# Fitting a minibinder to a Streptomyces anti-anti-sigma factor

How do you grip a surface where charge and grease sit side by side? This site on a Streptomyces anti-anti-sigma factor mixes acidic loops, helices bearing arginines, and hydrophobic patches. A binder has to cover the greasy parts without burying a charge that lacks a partner.

The target sequence: MPFRLTLILHDAPHCTRRCLLLAMPGEIDLANYEELYAEMRAAVDALHARIDSLVLDFTGTAFMDSRGARLVSATREYAVRSGVAVRLAAGGTPETGGVALRVITLTGIRRDVPVYGTVLEAVEGVDELGLELGDAGGW

The starting binder, an 82-residue helical miniprotein: NEARRYVERMIKQMREEIKYLGEDRAEQAQRRIRLIEALMKINPEKAYDVAIELQYYSEEDNDYEGWVDILAEAIKEAKEEQ

Co-folded model of the target and the binder:
Amino acid sequence: MPFRLTLILHDAPHCTRRCLLLAMPGEIDLANYEELYAEMRAAVDALHARIDSLVLDFTGTAFMDSRGARLVSATREYAVRSGVAVRLAAGGTPETGGVALRVITLTGIRRDVPVYGTVLEAVEGVDELGLELGDAGGW
Amino acid sequence: NEARRYVERMIKQMREEIKYLGEDRAEQAQRRIRLIEALMKINPEKAYDVAIELQYYSEEDNDYEGWVDILAEAIKEAKEEQ
């Protein structure tokens, strides 16, 4: 499956929301985990000097097992070494969100990685608004 | 409905992984699969949640016996909720 990458650069003098947006595939499991992880590492290697964060967009993911959560954890550990933070767009709330939000919540990834309802919110990574969205455990 | 399909996919993967385990670990994995299947018949949503947690945390925590207790309690709770 094609792995879509979109580089988003907000290289304004007073705003450094430079990010790489990765549109995750519709399904994530054992069959594609290693290829996805390898591609994500390669993207970080190629672009770490140009971005502040990596946004993983799960809003199009219809199936995910624990490999998806492990992918997030492993990618974060790798990206942090190059100074790249990881943020997630998982859609909705735990009550209305898709499978990715459910898996991310069950595995505790939300404690370590900011999770946003929309791609726009994740890309902007607004600290004050993100604090309410990312830090409010009831969300 | 969706949860049942997801759990069945996860069980299939777990069964494939058993082929690479030693006898004791394979037996433990089989017991957990049987309990997940039992839970799925009662409450597929809860079965999915527990299966995700088991799959994720067992790779970092080797407390295999504790997971049987967790699954048994989840089955008991699911039966009480019916």

All structures and outcomes here are computed, with each effect inferred by comparing predicted interfaces, and nothing is measured.

The binder starts with helix 1 facing the target's loops around Asp29 and Phe63, while helix 3 runs from the target's Arg102 to its Arg70. Each mutant is made from the running best and compared with it. Edited residues always belong to the binder.

## Tyr48Met

Scored against the target, Tyr48Met gives a predicted gain in affinity. In helix 3, the tyrosine hydrogen-bonds to the backbone of the target's Met64 and rests against Arg102. Methionine keeps the Arg102 contact and adds Val99, a hydrophobic neighbor that plausibly suits its flexible, nonpolar chain.

Other contacts shift too. The binder's Tyr6 moves its hydrogen bond from the target's Ala62 backbone to that of Met64, and its Glu2 settles against Gly97 and Val99. Its Gln13 lets go of Asp29, and its Ile52 of Asp65. This mutant becomes the running best.

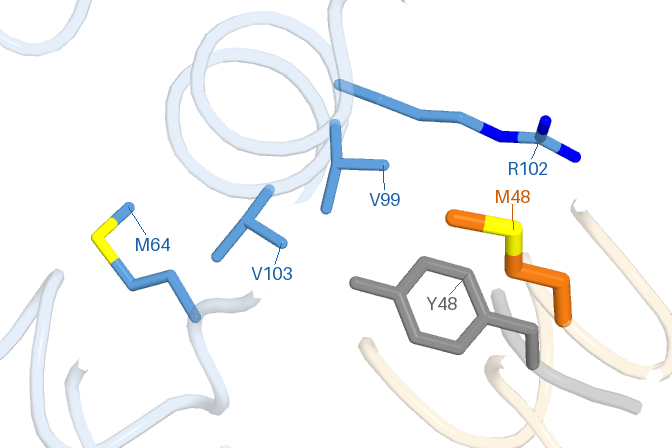
Tyr48Met beside Met64, Val99, Arg102 and Val103, with the old side chain in gray, the new one in orange and target residues in blue. In every panel, a dashed line is a polar contact in that particular model; the text follows the consensus of the predictions, so the two can differ.

## Gln55Leu

It seems from the prediction that Gln55Leu binds less strongly than the running best. In helix 3, Gln55 lies against the target's Asp65 and Ser66, hydrogen-bonding to both the side chain and backbone of Ser66. Leucine touches only Arg67 and cannot make those bonds, which probably explains the loss. Gln55 stays.

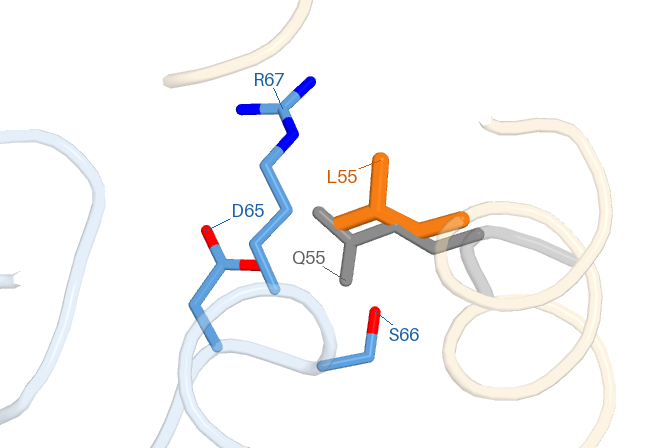
Gln55Leu near the target's Asp65, Ser66 and Arg67.

## Glu2Pro and Arg9Gln

It would seem that these helix 1 edits leave predicted affinity lower. Proline gives up the glutamate's contact with the target's Gly97 and Val99. Gln9 still lies on the target's Phe63, but replaces the arginine's salt bridges to Glu27 and Asp29 with a neutral hydrogen bond to Glu27. Either change could be responsible, and neither is kept.

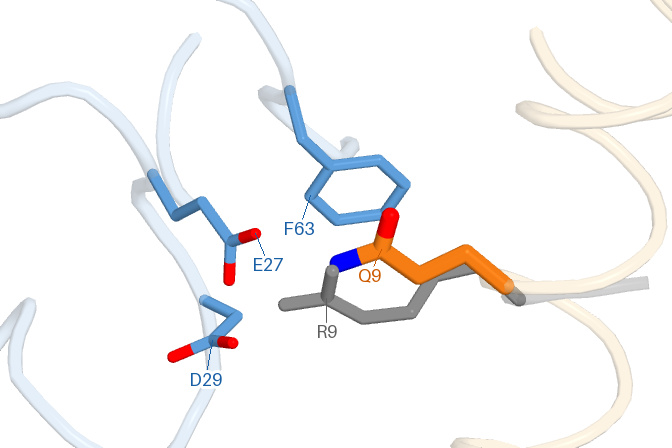
Arg9Gln with the target's Glu27, Asp29 and Phe63.

## Glu53Trp

Glu53Trp is expected to weaken affinity for the target. Both residues lean from helix 3 onto the target's Leu106, so the large ring finds no new partner. The binder's Glu2 also slips off Gly97, but the contacts offer no clear explanation. Glu53 stays.

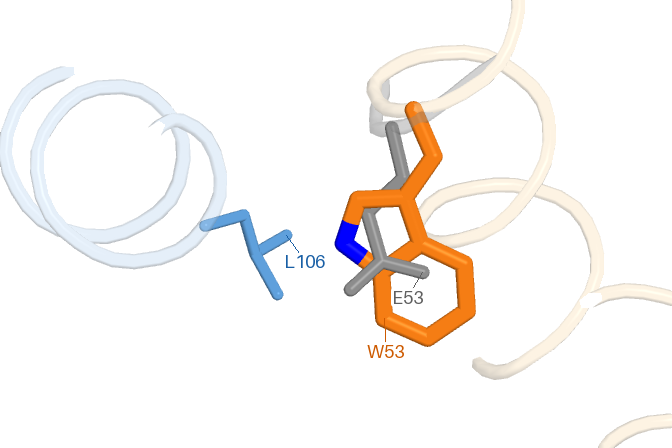
Glu53Trp next to the target's Leu106.

## Tyr56Asp, Glu59Leu and Glu60Arg

In the model, this mutant looks like a better binder than the running best. All three edits sit in helix 3 near the target's Arg70. Tyr56 spreads over Ser66, Ala69, Arg70 and Thr107, whereas the smaller aspartate forms a salt bridge with Arg70 and still touches Thr107.

In the running best, Glu59 only grazes Arg70 and Glu60 has no stable partner. Leu59 now covers Ser66, Arg67 and Arg70. Arg60 lies along Arg70 despite their like charges and hydrogen-bonds to the Thr107 backbone. Far away, the binder's Glu2 loses Gly97 and Val99.

An arginine offers both a charged tip and a greasy stem, and this combination may exploit both. No single edit can take the credit, and all three carry forward.

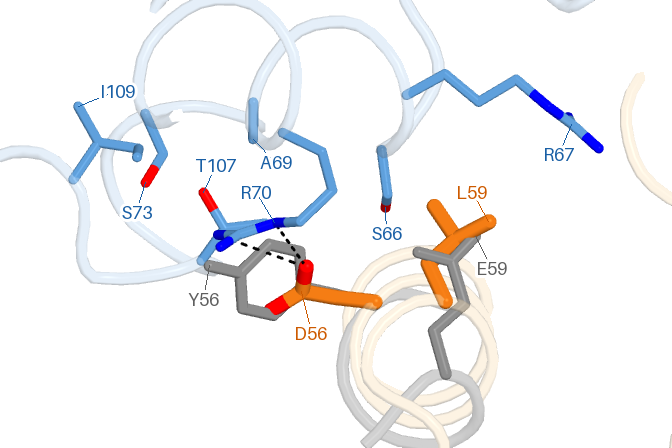
Tyr56Asp and Glu59Leu among the target's Ser66, Arg67, Ala69, Arg70, Ser73, Thr107 and Ile109.

## Glu45Asp

As for Glu45Asp, the binder is predicted to bind about as well as before. The shorter acid in helix 3 keeps both the salt bridge and the backbone hydrogen bond to the target's Arg102, so either length appears to serve. The running best retains Glu45.

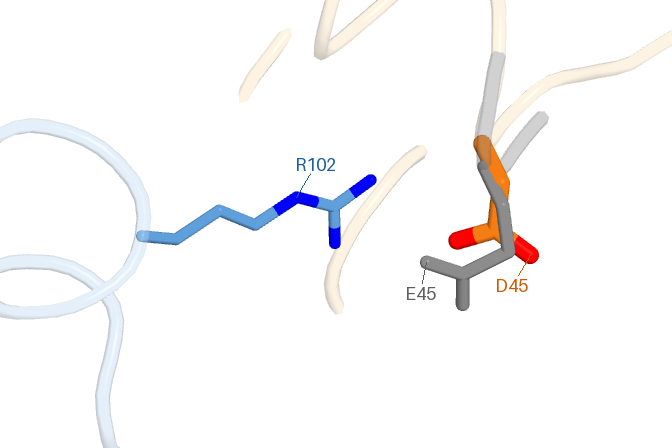
Glu45Asp facing the target's Arg102.

## Gln13Met, Gln55Leu and Asp56Glu

Scored against the target, this mutant shows a large predicted loss in affinity. The model cannot place it with confidence, so its new contacts are unknown. The edits remove Gln13's hydrogen bond to the target's Asp65 and Gln55's bonds to Asp65 and Ser66, and they lengthen the acid that pairs with Arg70. Gln55Leu is unfavorable alone and may contribute here. None is kept.

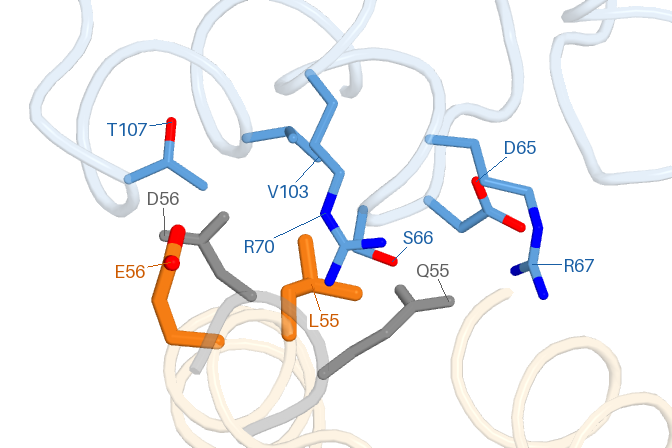
Gln55Leu and Asp56Glu with the target's Asp65, Ser66, Arg67, Arg70, Val103 and Thr107.

## Glu2Val and Gln13Asn

It seems that this mutant binds more strongly than the running best, as modelled. Near the start of helix 1, valine rests on the target's Gly97, where the glutamate no longer has a steady contact. The shorter amide at position 13 moves its hydrogen bond from the target's Asp65 to Asp29.

The binder's Tyr6 also gains Val103, while its Met10 leaves Asp65. Helix 1 may simply be better seated, though the edits' shares cannot be separated. Both join the running best.

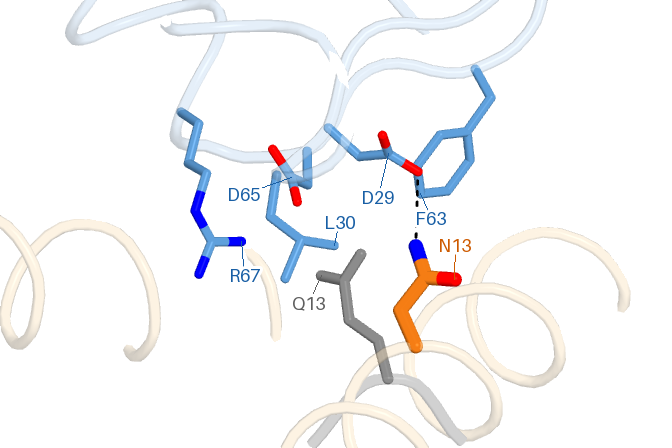
Gln13Asn near the target's Asp29, Leu30, Phe63, Asp65 and Arg67.

## Arg9Tyr and Met10Asn

It would seem that this pair leaves predicted affinity far lower, and no reliable placement emerges. In helix 1, Met10 only brushes the target's Phe63 and Asp65, but Arg9 bridges Glu27 and Asp29 while lying on Phe63. Tyrosine cannot supply that positive charge, a likely cost, although Asn10 could also unsettle the helix. Both edits are dropped.

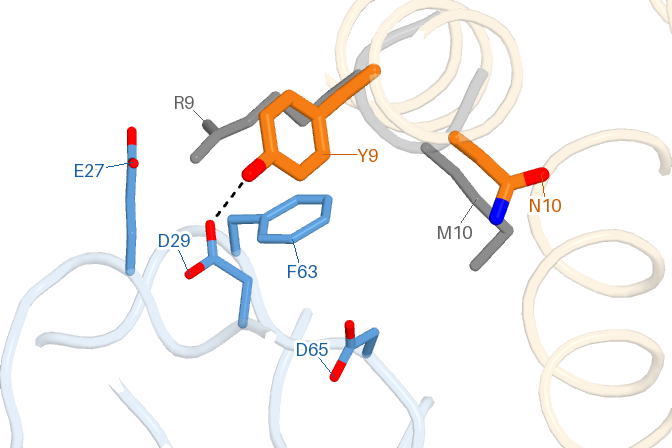
Arg9Tyr and Met10Asn with the target's Glu27, Asp29, Phe63 and Asp65.

## Gln28Asn

Gln28Asn sharply weakens computed affinity. This helix 2 position has no steady target contact with either amide. Yet the binder's Glu17 loses the target's Leu30, Ile52 loses its backbone hydrogen bond to Ser66, and Glu53 loses Leu106. Asparagine is a poorer helix former than glutamine, so the effect may travel through the fold, but that is conjecture. Gln28 stays.

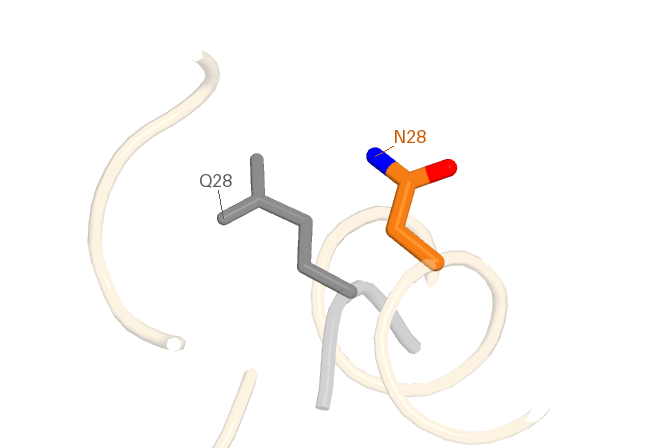
Gln28Asn, with no target residue close enough to draw.

## Asn13Lys, Asp49Met and Asp56His

This mutant looks like a much worse binder in the prediction, which cannot settle on a bound arrangement. The edits replace Asn13, which hydrogen-bonds to the target's Asp29, along with the helix 3 acids that pair with its Arg102 and Arg70. Leaving those arginines less well compensated is a plausible cause, though the edits are not tested separately. None carries forward.

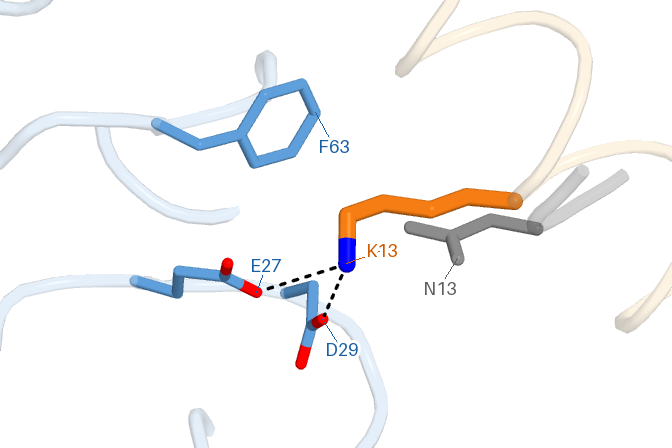
Asn13Lys near the target's Glu27, Asp29 and Phe63.

## Val2Met, Gln55Asp and Asp56Phe

As for this trio, the binder ends up binding worse in the model. Met2 reaches the target's Val99 as well as Gly97. Asp55 still hydrogen-bonds to Ser66, but puts a negative charge beside the target's Asp65. Phe56 touches Ser66 and Thr107 and forfeits the Arg70 salt bridge.

The binder's Tyr6 also loses packing against Met64 and Val103, and its Glu17 against Leu30. Poorer charge matching may outweigh the added hydrophobic contact. The running best is unchanged.

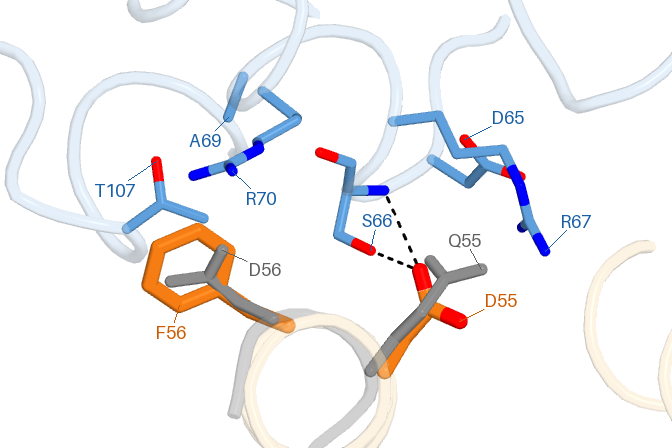
Gln55Asp and Asp56Phe among the target's Asp65, Ser66, Arg67, Ala69, Arg70 and Thr107.

## Asp56Ser

Scored against the target, Asp56Ser brings a large predicted drop in affinity. Serine holds neither the aspartate's salt bridge to the target's Arg70 nor its contact with Thr107. The binder's Ile52 and Leu59 lose contacts with Ser66, and Gln55 loses its hydrogen bond to Asp65. This lone edit suggests that Asp56 helps anchor the surrounding stretch of helix 3, and the aspartate stays.

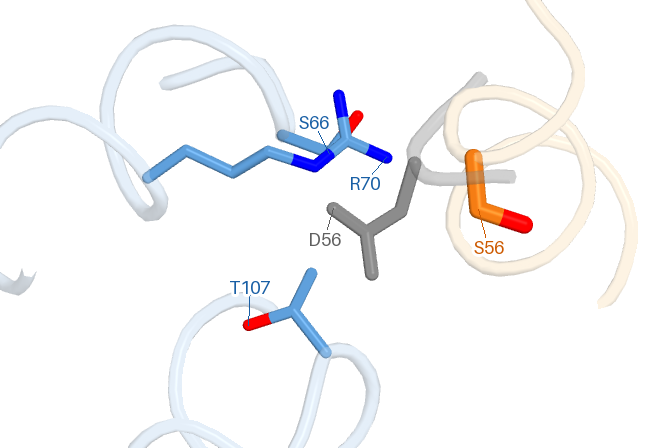
Asp56Ser with the target's Ser66, Arg70 and Thr107.

## Arg60His

It seems from the model that Arg60His binds far less strongly than the running best. Arg60 lies against the target's Arg70, while histidine finds no lasting partner. Along helix 3, Ile52 and Gln55 lose hydrogen bonds to the target's Ser66 and Asp65, and Glu53 leaves Leu106. Arginines can stack despite their charge, so that packing may be worth more than the repulsion costs. Arg60 stays.

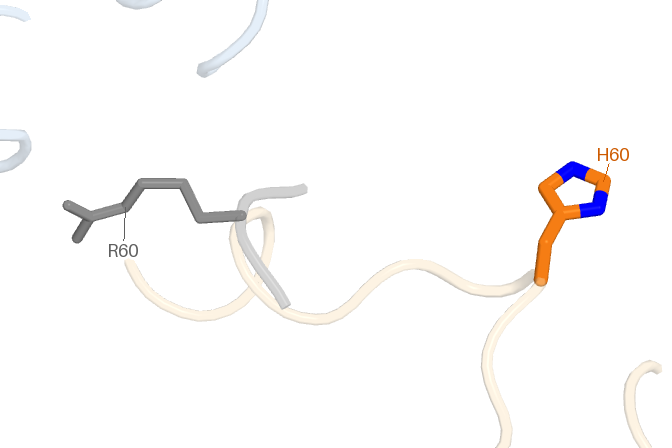
Arg60His, with the old binder laid onto the new pose and no target residue close enough to draw.

## Met10Leu, Asp49Leu and Leu59Trp

It would seem that these edits leave expected affinity much lower, with no trustworthy model of the complex. Met10 has little contact to lose, but Leu49 cannot reproduce the aspartate's salt bridge to the target's Arg102. Tryptophan may also be too bulky where Leu59 meets the target's Ser66, Arg67 and Arg70. The blame cannot be divided, and all three are discarded.

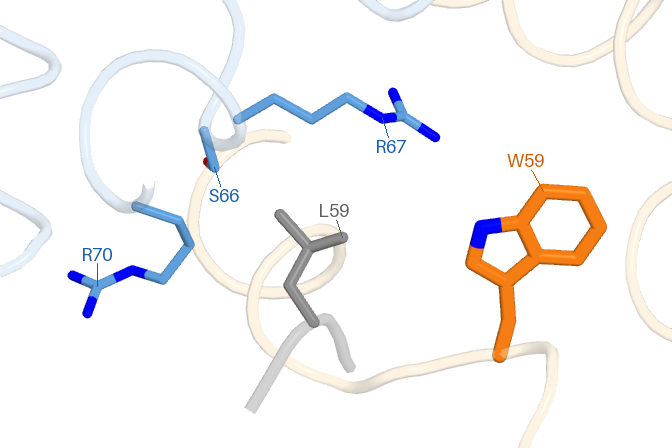
Leu59Trp by the target's Ser66, Arg67 and Arg70, with the mutant laid onto the earlier design's pose.

## Arg9Leu and Leu59Met

This pair is predicted to weaken affinity greatly. Leu9 keeps the target's Phe63 but loses the salt bridges to Glu27 and Asp29. Met59 covers the same residues as leucine, although the binder's Arg60 comes off Arg70 and its Gln55 stops bonding to Asp65. The missing charge at position 9 is a natural suspect, consistent with the glutamine and tyrosine mutants, but none isolates it. Neither edit is kept.

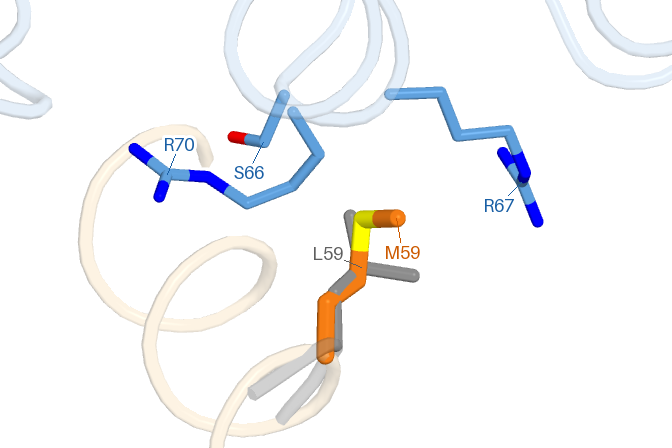
Leu59Met against the target's Ser66, Arg67 and Arg70.

## Glu17Met and Leu59Glu

This mutant looks like a worse binder than the running best, by prediction. In helix 1, Glu17 touches the target's Leu30 and pairs with Arg67, whereas methionine merely skims Leu30. Glu59 picks up a salt bridge to Arg67 but gives up leucine's packing, and the binder's Ile52 and Gln55 lose hydrogen bonds to Ser66 and Asp65. Relocating the salt bridge apparently fails to repay those losses, and both edits are dropped.

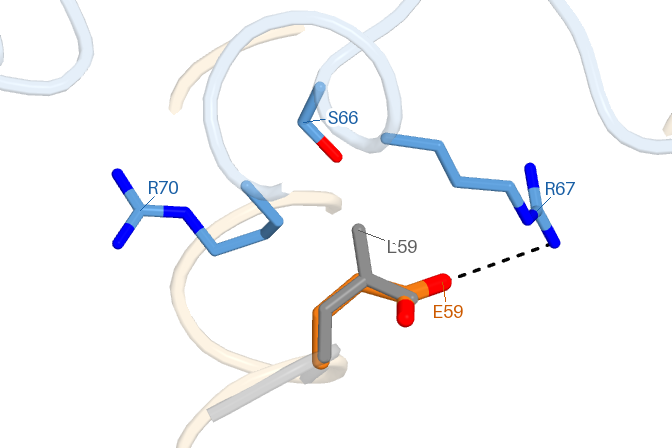
Leu59Glu with the target's Ser66, Arg67 and Arg70.

## Val2Met, Met40Ile and Met48Phe

As for these edits, the binder ends up with far weaker predicted binding. Met2 only brushes the target's Thr96, Gly97 and Val99, and position 40 in helix 2 has no steady target contact either way. Phe48 keeps Arg102 but trades Val99 for Leu106, which the binder's Glu53 no longer touches. A rigid ring may fit here less well than methionine, as with the original tyrosine, though the other edits could matter. None is kept.

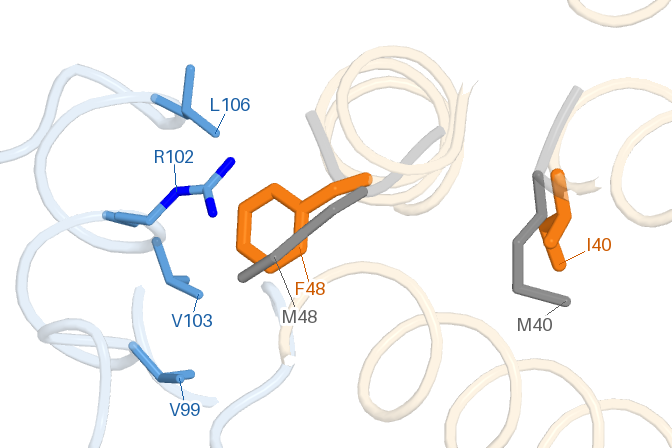
Met48Phe and Met40Ile with the target's Val99, Arg102, Val103 and Leu106.

## What this target wants

The best design overall carries Glu2Val, Gln13Asn, Tyr48Met, Tyr56Asp, Glu59Leu and Glu60Arg. It is predicted to bind far better than the start, with a confidently modelled interface.

Its sequence: NVARRYVERMIKNMREEIKYLGEDRAEQAQRRIRLIEALMKINPEKAMDVAIELQDYSLRDNDYEGWVDILAEAIKEAKEEQ

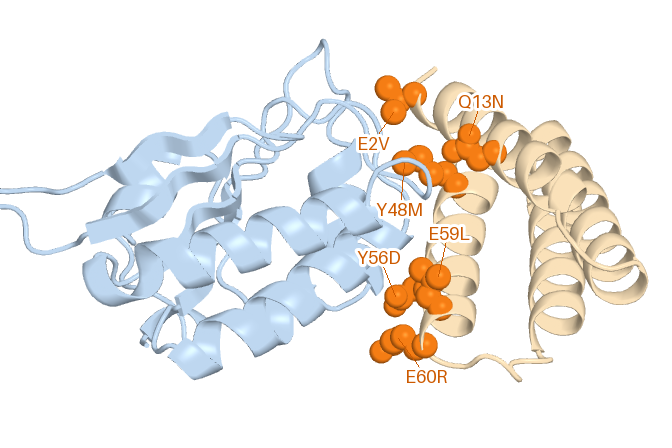
The final complex, with the target in pale blue, the binder in pale orange and side chains that differ from the start as orange spheres.

On helix 1, the predictions favor Arg9 against the target's Glu27 and Asp29, a short amide at 13 for Asp29, and an acid at 17 for Arg67. Val2 and Tyr6 supply packing around the target's Gly97, Phe63 and Val99. Support for these choices comes from combined edits or from contacts alone.

On helix 3, they favor acids at 45 and 49 for the target's Arg102, with either length accepted at 45. Flexible Met48 and hydrophobic Ile52 cover the patch formed by Val99, Val103 and Leu106. Gln55 provides hydrogen bonds to Asp65 and Ser66, while Asp56, Leu59 and Arg60 meet Arg70 with a salt bridge and close packing.

The predictions disfavor stripping the charge from positions 9, 49 or 56, putting leucine at 55, and adding bulky rings at 48 or 53. They also caution against assuming that a like-charge neighbor such as Arg60, or a residue off the interface such as Gln28, is free to change.